The starting design is an antibody Fv whose heavy chain (HC) and light chain (LC) sit against a mostly helical surface of a bacterial ABM domain-containing protein. All structures and binding effects described here are computed predictions, not experimental measurements.

Target sequence: MVTHLHVGFKIKNYEQWKQGYDASAKLRKASGEISFQVFRNVDDPNTVTVLSAQKSAEKVQAFLDSPDLKARMKAAGIIEMGRMLIMEQMDSGTH

Starting design: VH: QVQLQESGPGLVKPSETLSLTCSISGVSIDGRFWSWIRQSPGKGLEWIGYIYDDESTNYNPSLKSRLTISVDTSKNQFSLKITSVTAADTAVYYCASERVTASETESYWGQGTPVTVSS VL: EIVLTQSPATLSVSPGGRASLSCRASQSFVLWISWYQQKPGQAPRLVIYGTSSRATDISPRFSGSRSGTDFNLTISRMQSGDFAVYFCQQPGSNSETFGQGTKLEIK

Structure prediction before any mutation:
Amino acid sequence: MVTHLHVGFKIKNYEQWKQGYDASAKLRKASGEISFQVFRNVDDPNTVTVLSAQKSAEKVQAFLDSPDLKARMKAAGIIEMGRMLIMEQMDSGTH
Amino acid sequence: QVQLQESGPGLVKPSETLSLTCSISGVSIDGRFWSWIRQSPGKGLEWIGYIYDDESTNYNPSLKSRLTISVDTSKNQFSLKITSVTAADTAVYYCASERVTASETESYWGQGTPVTVSS
Amino acid sequence: EIVLTQSPATLSVSPGGRASLSCRASQSFVLWISWYQQKPGQAPRLVIYGTSSRATDISPRFSGSRSGTDFNLTISRMQSGDFAVYFCQQPGSNSETFGQGTKLEIK
Repeated sequence: MVTHLHVGFKIKNYEQWKQGYDASAKLRKASGEISFQVFRNVDDPNTVTVLSAQKSAEKVQAFLDSPDLKARMKAAGIIEMGRMLIMEQMDSGTH
Repeated sequence: QVQLQESGPGLVKPSETLSLTCSISGVSIDGRFWSWIRQSPGKGLEWIGYIYDDESTNYNPSLKSRLTISVDTSKNQFSLKITSVTAADTAVYYCASERVTASETESYWGQGTPVTVSS
Repeated sequence: EIVLTQSPATLSVSPGGRASLSCRASQSFVLWISWYQQKPGQAPRLVIYGTSSRATDISPRFSGSRSGTDFNLTISRMQSGDFAVYFCQQPGSNSETFGQGTKLEIK
């Protein structure tokens, strides 16, 4: 069952954060990430939201709790990471 | 131990398809990223793309329209095809394995195989 | 586009000496790079990943560091097997970038 995740970040600098995010792409893929979307808050561009689709929420939580990830996040300039929300997709579409 | 060996024609004519195979021993395909990289005097090292064990791929955008990377688990092999080759595709081609965990990155490369694109 | 510029192009060091190789990133947001060693006729071999983490079976004589946009690979007590070409590499989600290389040769 595909699980959707929402995580918010307060960051020092977007390009710094994005380089770290991109550098983790293989680790996220190996941990079950199917796809991702990155959003910047228009009114506060140093607030970032990531929505992702995952094979399993359980593996994602273990990945997020790892000590190596925490060091990567600090180096990427993450000031604060919000609570991860585990979500079920109820609808999607285009117009 | 982990061993990777590239194989395929060393000479390919312009406009034809370059086709290479990487034979894998000492490890299974599962849990690893399987990459192709090439090296030439003019461009140095250039990443081509990878395939993961679920057959998902990621390709260098500059080459994407001409690339196919695939895996054959029954033969423990993965392959590269580049269509419509030109002299710019002349290089030594490497296959590589990468295992990525939260605590480490492990990388192994084949010895490389030279490919020349010439009439 | 991120460009990695390595300097010097060639570095001559006596056996037992210390080498310091530089890789400069074109953008200040680049924080994570890898270093590869390539001996003549051989494939590149990963030496450092994550800017400062040594790969498996790599001697502690190799260390990596960053200061601003400058990344350094330092090799102490140079041995015969350390004379090679070294490449830095920046990981990315849709394209990985390599520097042009530094040749480390015996003085």

Numbering is sequential along each chain, and residues without an HC or LC label belong to the target. HC F33, Y50, Y52 and V100 cover the helical patch formed by K26, L27, K29 and A30. HC E98 and LC E96 form salt bridges with K26, and HC D54 with K29 and K55. LC F29 lies against E15, Q16 and Q19, while LC L31 and W32 reach A75. Each mutant is made from, and compared with, the best design so far, called the incumbent.

HC F33L + HC S56A + LC E96Q is predicted to bind far more weakly. The substitutions remove the CDR-H1 ring lying on K26, K29 and A30, a CDR-H2 hydroxyl bonded to K29, and a CDR-L3 charge paired with K26. No reliable pose emerges, so these losses are only possible explanations.

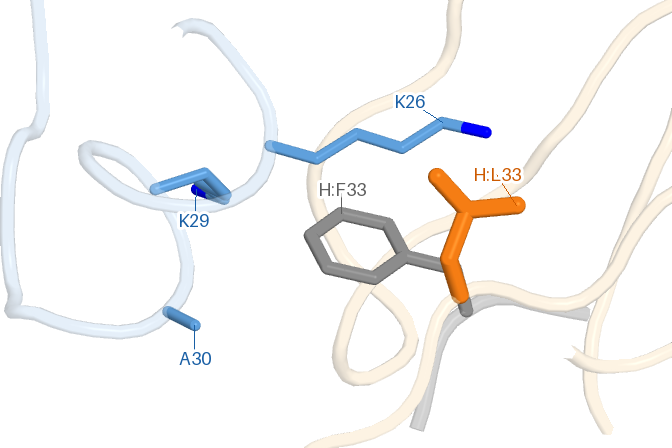
HC F33L, overlaid on the earlier pose near K26, K29 and A30, with the old side chain gray, the new one orange and target residues blue. Dashes in these pictures mark polar contacts in a single prediction; the text counts only contacts that most of the models share.

For HC D54I + HC E98M, predicted binding is much weaker. Hydrophobic side chains replace the CDR-H2 acid that bridges K29 and K55 and the CDR-H3 acid paired with K26. The complex cannot be modelled with confidence, plausibly because neither replacement offsets a lysine's charge.

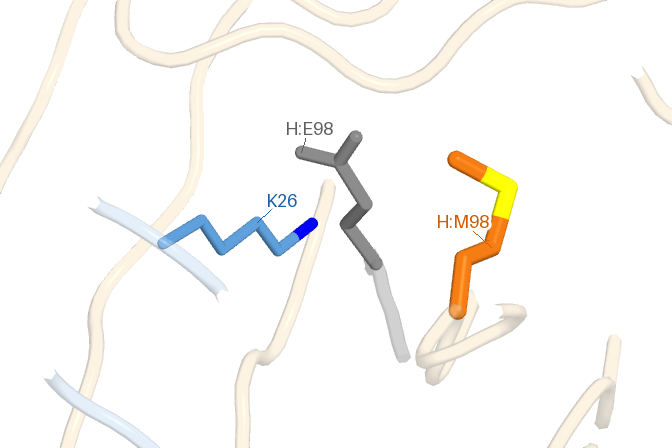
HC E98M beside K26.

HC D54Y + HC V100W + LC P91M is computed to be strongly unfavorable. It again removes the HC D54 charge, and it enlarges both the CDR-H3 valine resting on K26 and L27 and a CDR-L3 proline that grazes Q19 and A23. Crowding may contribute, but the new contacts are uncertain.

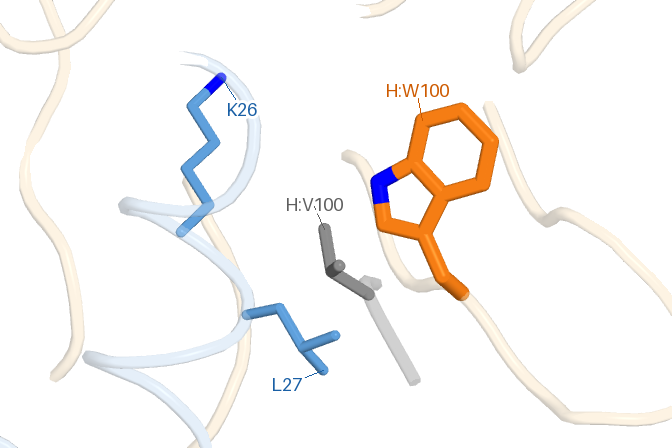
HC V100W, overlaid on the earlier pose near K26 and L27.

HC E98I + LC L31F + LC W32F is predicted to be very harmful. Isoleucine cannot keep the salt bridge to K26. In CDR-L1, a ring replaces the leucine on A75, and a smaller ring replaces the tryptophan spanning A23, R72 and A75. Without a dependable pose, altered packing cannot be separated from lost charge.

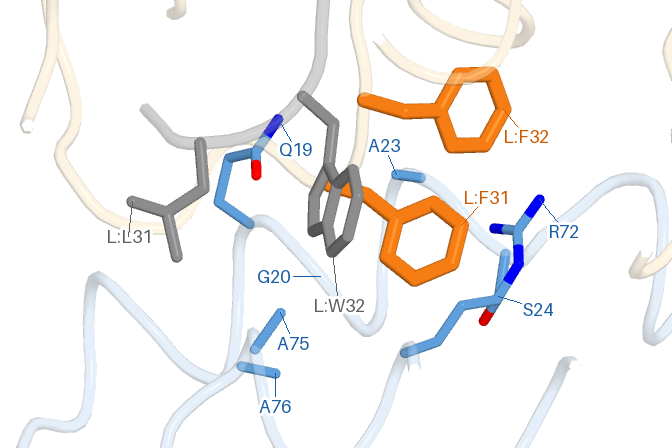
LC L31F + LC W32F, overlaid on the earlier pose near A23, R72 and A75.

Predicted binding is weaker for HC F33Q + HC E98W + LC P91N. A polar amide replaces the ring covering K26, K29 and A30, a bulky indole replaces an acid serving K26, and the lightly contacting proline becomes polar. The pose is unresolved, although losing both packing and charge pairing at K26 could explain the decline.

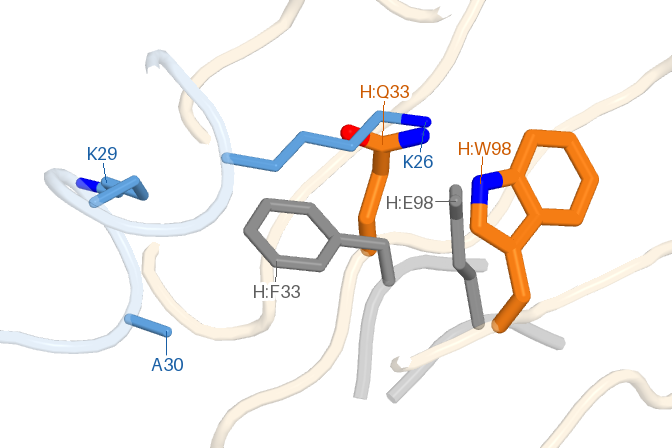
HC F33Q + HC E98W, overlaid on the earlier pose near K26, K29 and A30.

HC F33D + HC Y52F + LC F29Y is predicted to bind much more weakly, with no convincing pose. The CDR-H2 ring on K29 and A30 loses a hydroxyl, and the CDR-L1 ring on E15, Q16 and Q19 gains one. HC F33D is the most drastic change: despite the nearby lysines, aspartate may be a poor substitute for a ring covering their aliphatic stems.

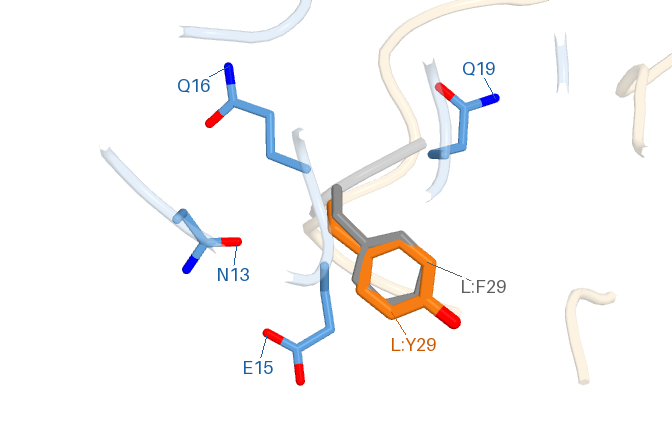
LC F29Y near N13, E15, Q16 and Q19.

HC F33L + HC D54E + LC Q90L is also computed to be highly unfavorable. Leucine keeps hydrophobicity over K26, K29 and A30, and glutamate keeps the charge facing K29 and K55, but both change shape. The CDR-L3 glutamine only brushes Q19. The pose is again unreliable, and either geometry or a disturbed loop could be responsible.

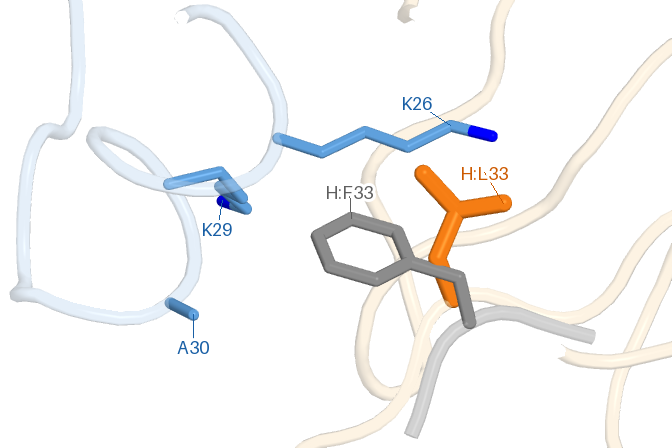
HC F33L, overlaid on the earlier pose near K26, K29 and A30.

LC P91S + LC S93Y is predicted to bind more tightly and becomes the incumbent. In CDR-L3, LC S93 contacted and hydrogen-bonded to D22. The tyrosine still packs there, with a backbone-to-backbone hydrogen bond, and extends to A25 and the strand residue F36. LC S91 only skims A23. The ring's added hydrophobic contact is the likelier source of the gain, though neither substitution is tested alone.

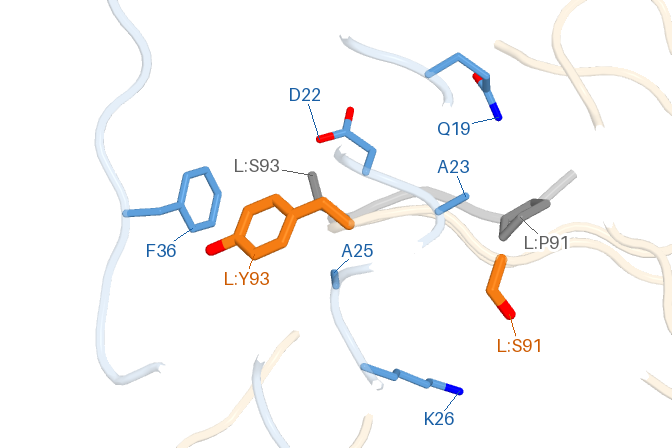
LC P91S + LC S93Y near D22, A23, A25 and F36.

With HC A102G + LC S91I, predicted binding is far weaker. The CDR-H3 alanine lies at the fringe of L27, S66 and D68, and the serine at the fringe of A23. These faint contacts do not explain the result, and no trustworthy pose is obtained. Glycine may loosen one loop, or branched isoleucine crowd the other.

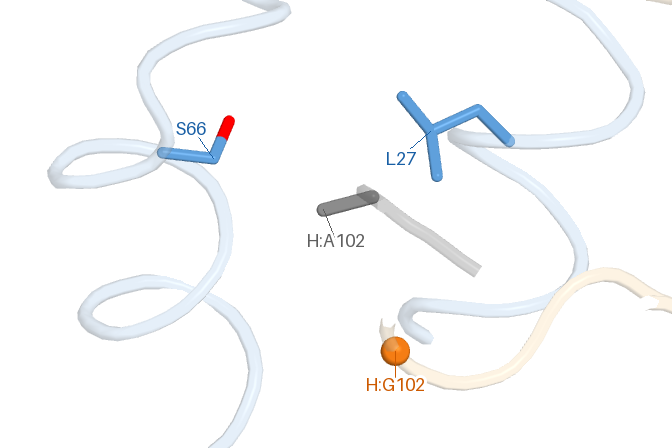
HC A102G, overlaid on the earlier pose near L27 and S66.

HC F33M + HC D54N is predicted to be severely harmful. A flexible chain replaces the ring on K26 and K29, while asparagine keeps the size of aspartate but cannot form its salt bridges to K29 and K55. The placement is uncertain, and either change may undermine the hold around K29.

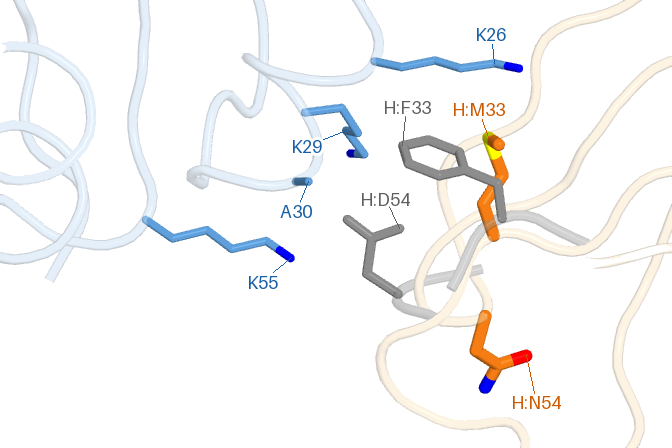
HC F33M + HC D54N, overlaid on the earlier pose near K26, K29, A30 and K55.

HC Y52T + HC T105V + LC S95G is computed to be favorable, and all three substitutions are carried forward. Threonine packs against K29 as tyrosine did, so a ring appears unnecessary there. The other positions, in CDR-H3 and CDR-L3, make no persistent target contact before or after. HC A102 now rests on S66, while HC S56 loses its hydrogen bond to K29. The loops may have adjusted, but the contacts give no clear cause.

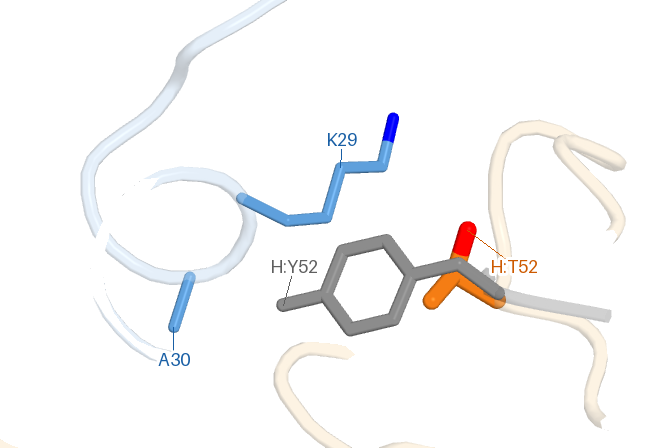
HC Y52T near K29 and A30.

HC Y50Q + LC E96A is predicted to bind far more weakly. Both substitutions affect K26, removing a CDR-H2 ring that lies against it and one of its salt bridges. No credible pose remains, consistent with this lysine favoring both aromatic cover and acidic partners.

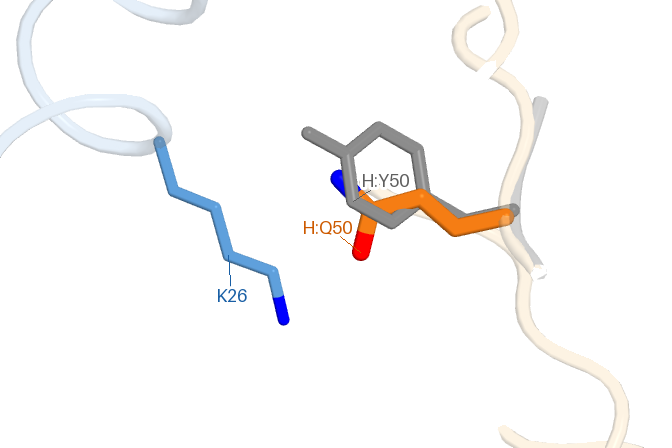
HC Y50Q, overlaid on the earlier pose near K26.

Predicted binding drops sharply with HC Y50S + LC F29I + LC L31R. The rings against K26 and against E15, Q16 and Q19 are lost, and a long cation replaces the leucine on nonpolar A75. Poorer packing is a reasonable inference, but the pose is too uncertain to confirm it.

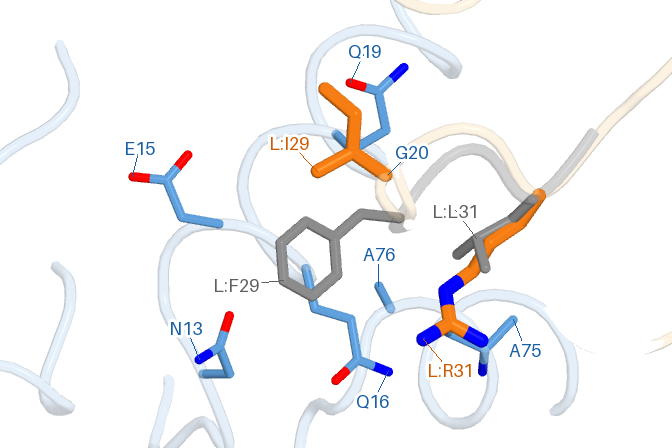
LC F29I + LC L31R, overlaid on the earlier pose near E15, Q16, Q19 and A75.

HC V100A + LC G92L is computed to be very unfavorable and cannot be placed reliably. Alanine offers less surface to K26 and L27 than valine, while leucine adds bulk where a CDR-L3 glycine just reaches D22 and A23. A gap, a clash or both may result.

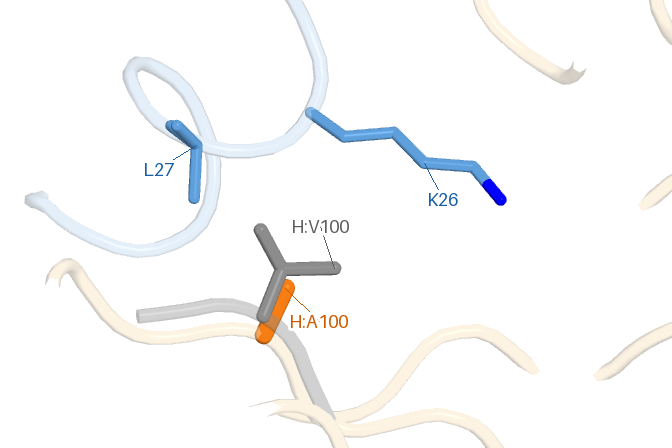
HC V100A near K26 and L27.

For HC T101A + LC F29Y + LC G92S, predicted binding is stronger, and the mutant becomes the incumbent. LC Y29 keeps the packing on E15, Q16 and Q19, polar neighbors that may suit its hydroxyl. Its earlier appearance in a weaker mutant therefore probably reflects the accompanying substitutions. HC A101 in CDR-H3 remains marginal to L27, as does LC S92 to D22 and A23, and HC A102 no longer packs against S66. These contacts do not account for the gain.

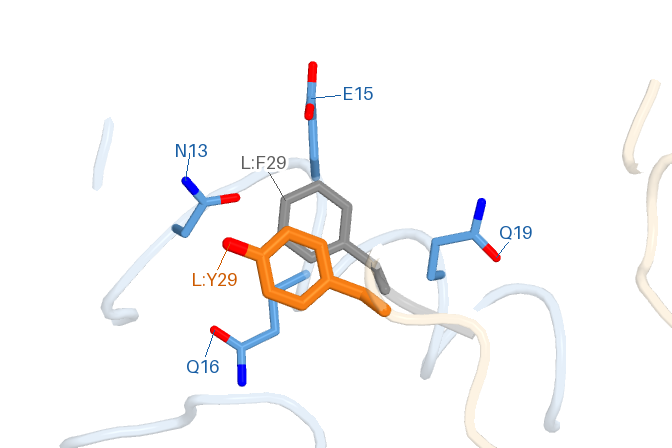
LC F29Y near N13, E15, Q16 and Q19.

This incumbent is the best design overall, with a confidently modelled interface and much stronger predicted binding than the start. It carries HC Y52T + HC T101A + HC T105V + LC F29Y + LC P91S + LC G92S + LC S93Y + LC S95G. Its model also shows hydrogen bonds from LC Q27 to Q19 and from LC N94 to D22, while LC W32 is no longer among the main contacts.

Final design: VH: QVQLQESGPGLVKPSETLSLTCSISGVSIDGRFWSWIRQSPGKGLEWIGYITDDESTNYNPSLKSRLTISVDTSKNQFSLKITSVTAADTAVYYCASERVAASEVESYWGQGTPVTVSS VL: EIVLTQSPATLSVSPGGRASLSCRASQSYVLWISWYQQKPGQAPRLVIYGTSSRATDISPRFSGSRSGTDFNLTISRMQSGDFAVYFCQQSSYNGETFGQGTKLEIK

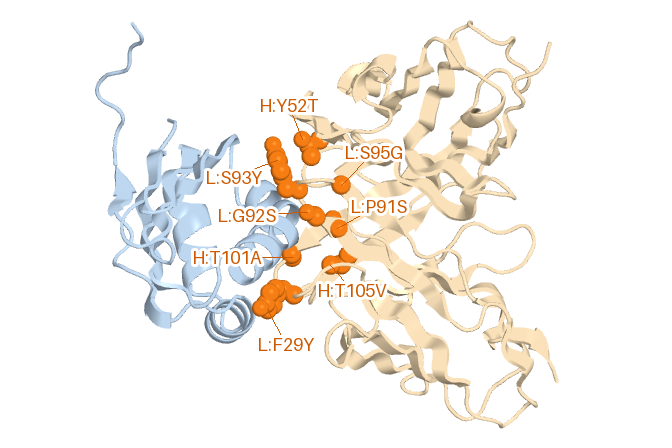
The whole final complex, with the target pale blue, the binder pale orange and side chains that differ from the start as orange spheres.

The predictions favor a binder that gives the target's lysines both countercharge and nonpolar cover. HC E98 and LC E96 supply acids for K26, and HC D54 for K29 and K55. Rings at HC 33 and 50 and a valine at HC 100 cover the surrounding helix, while threonine suffices at HC 52. The light chain is best served by a ring at LC 29 against E15, Q16 and Q19, leucine at LC 31 on A75, and tyrosine at LC 93 reaching A25 and F36. Because substitutions are always combined, these preferences remain inferences. The models argue against neutralizing the three acids, replacing the rings at HC 33 and 50, resizing HC V100, or putting large hydrophobic side chains at LC 91 and 92, where serine is accommodated.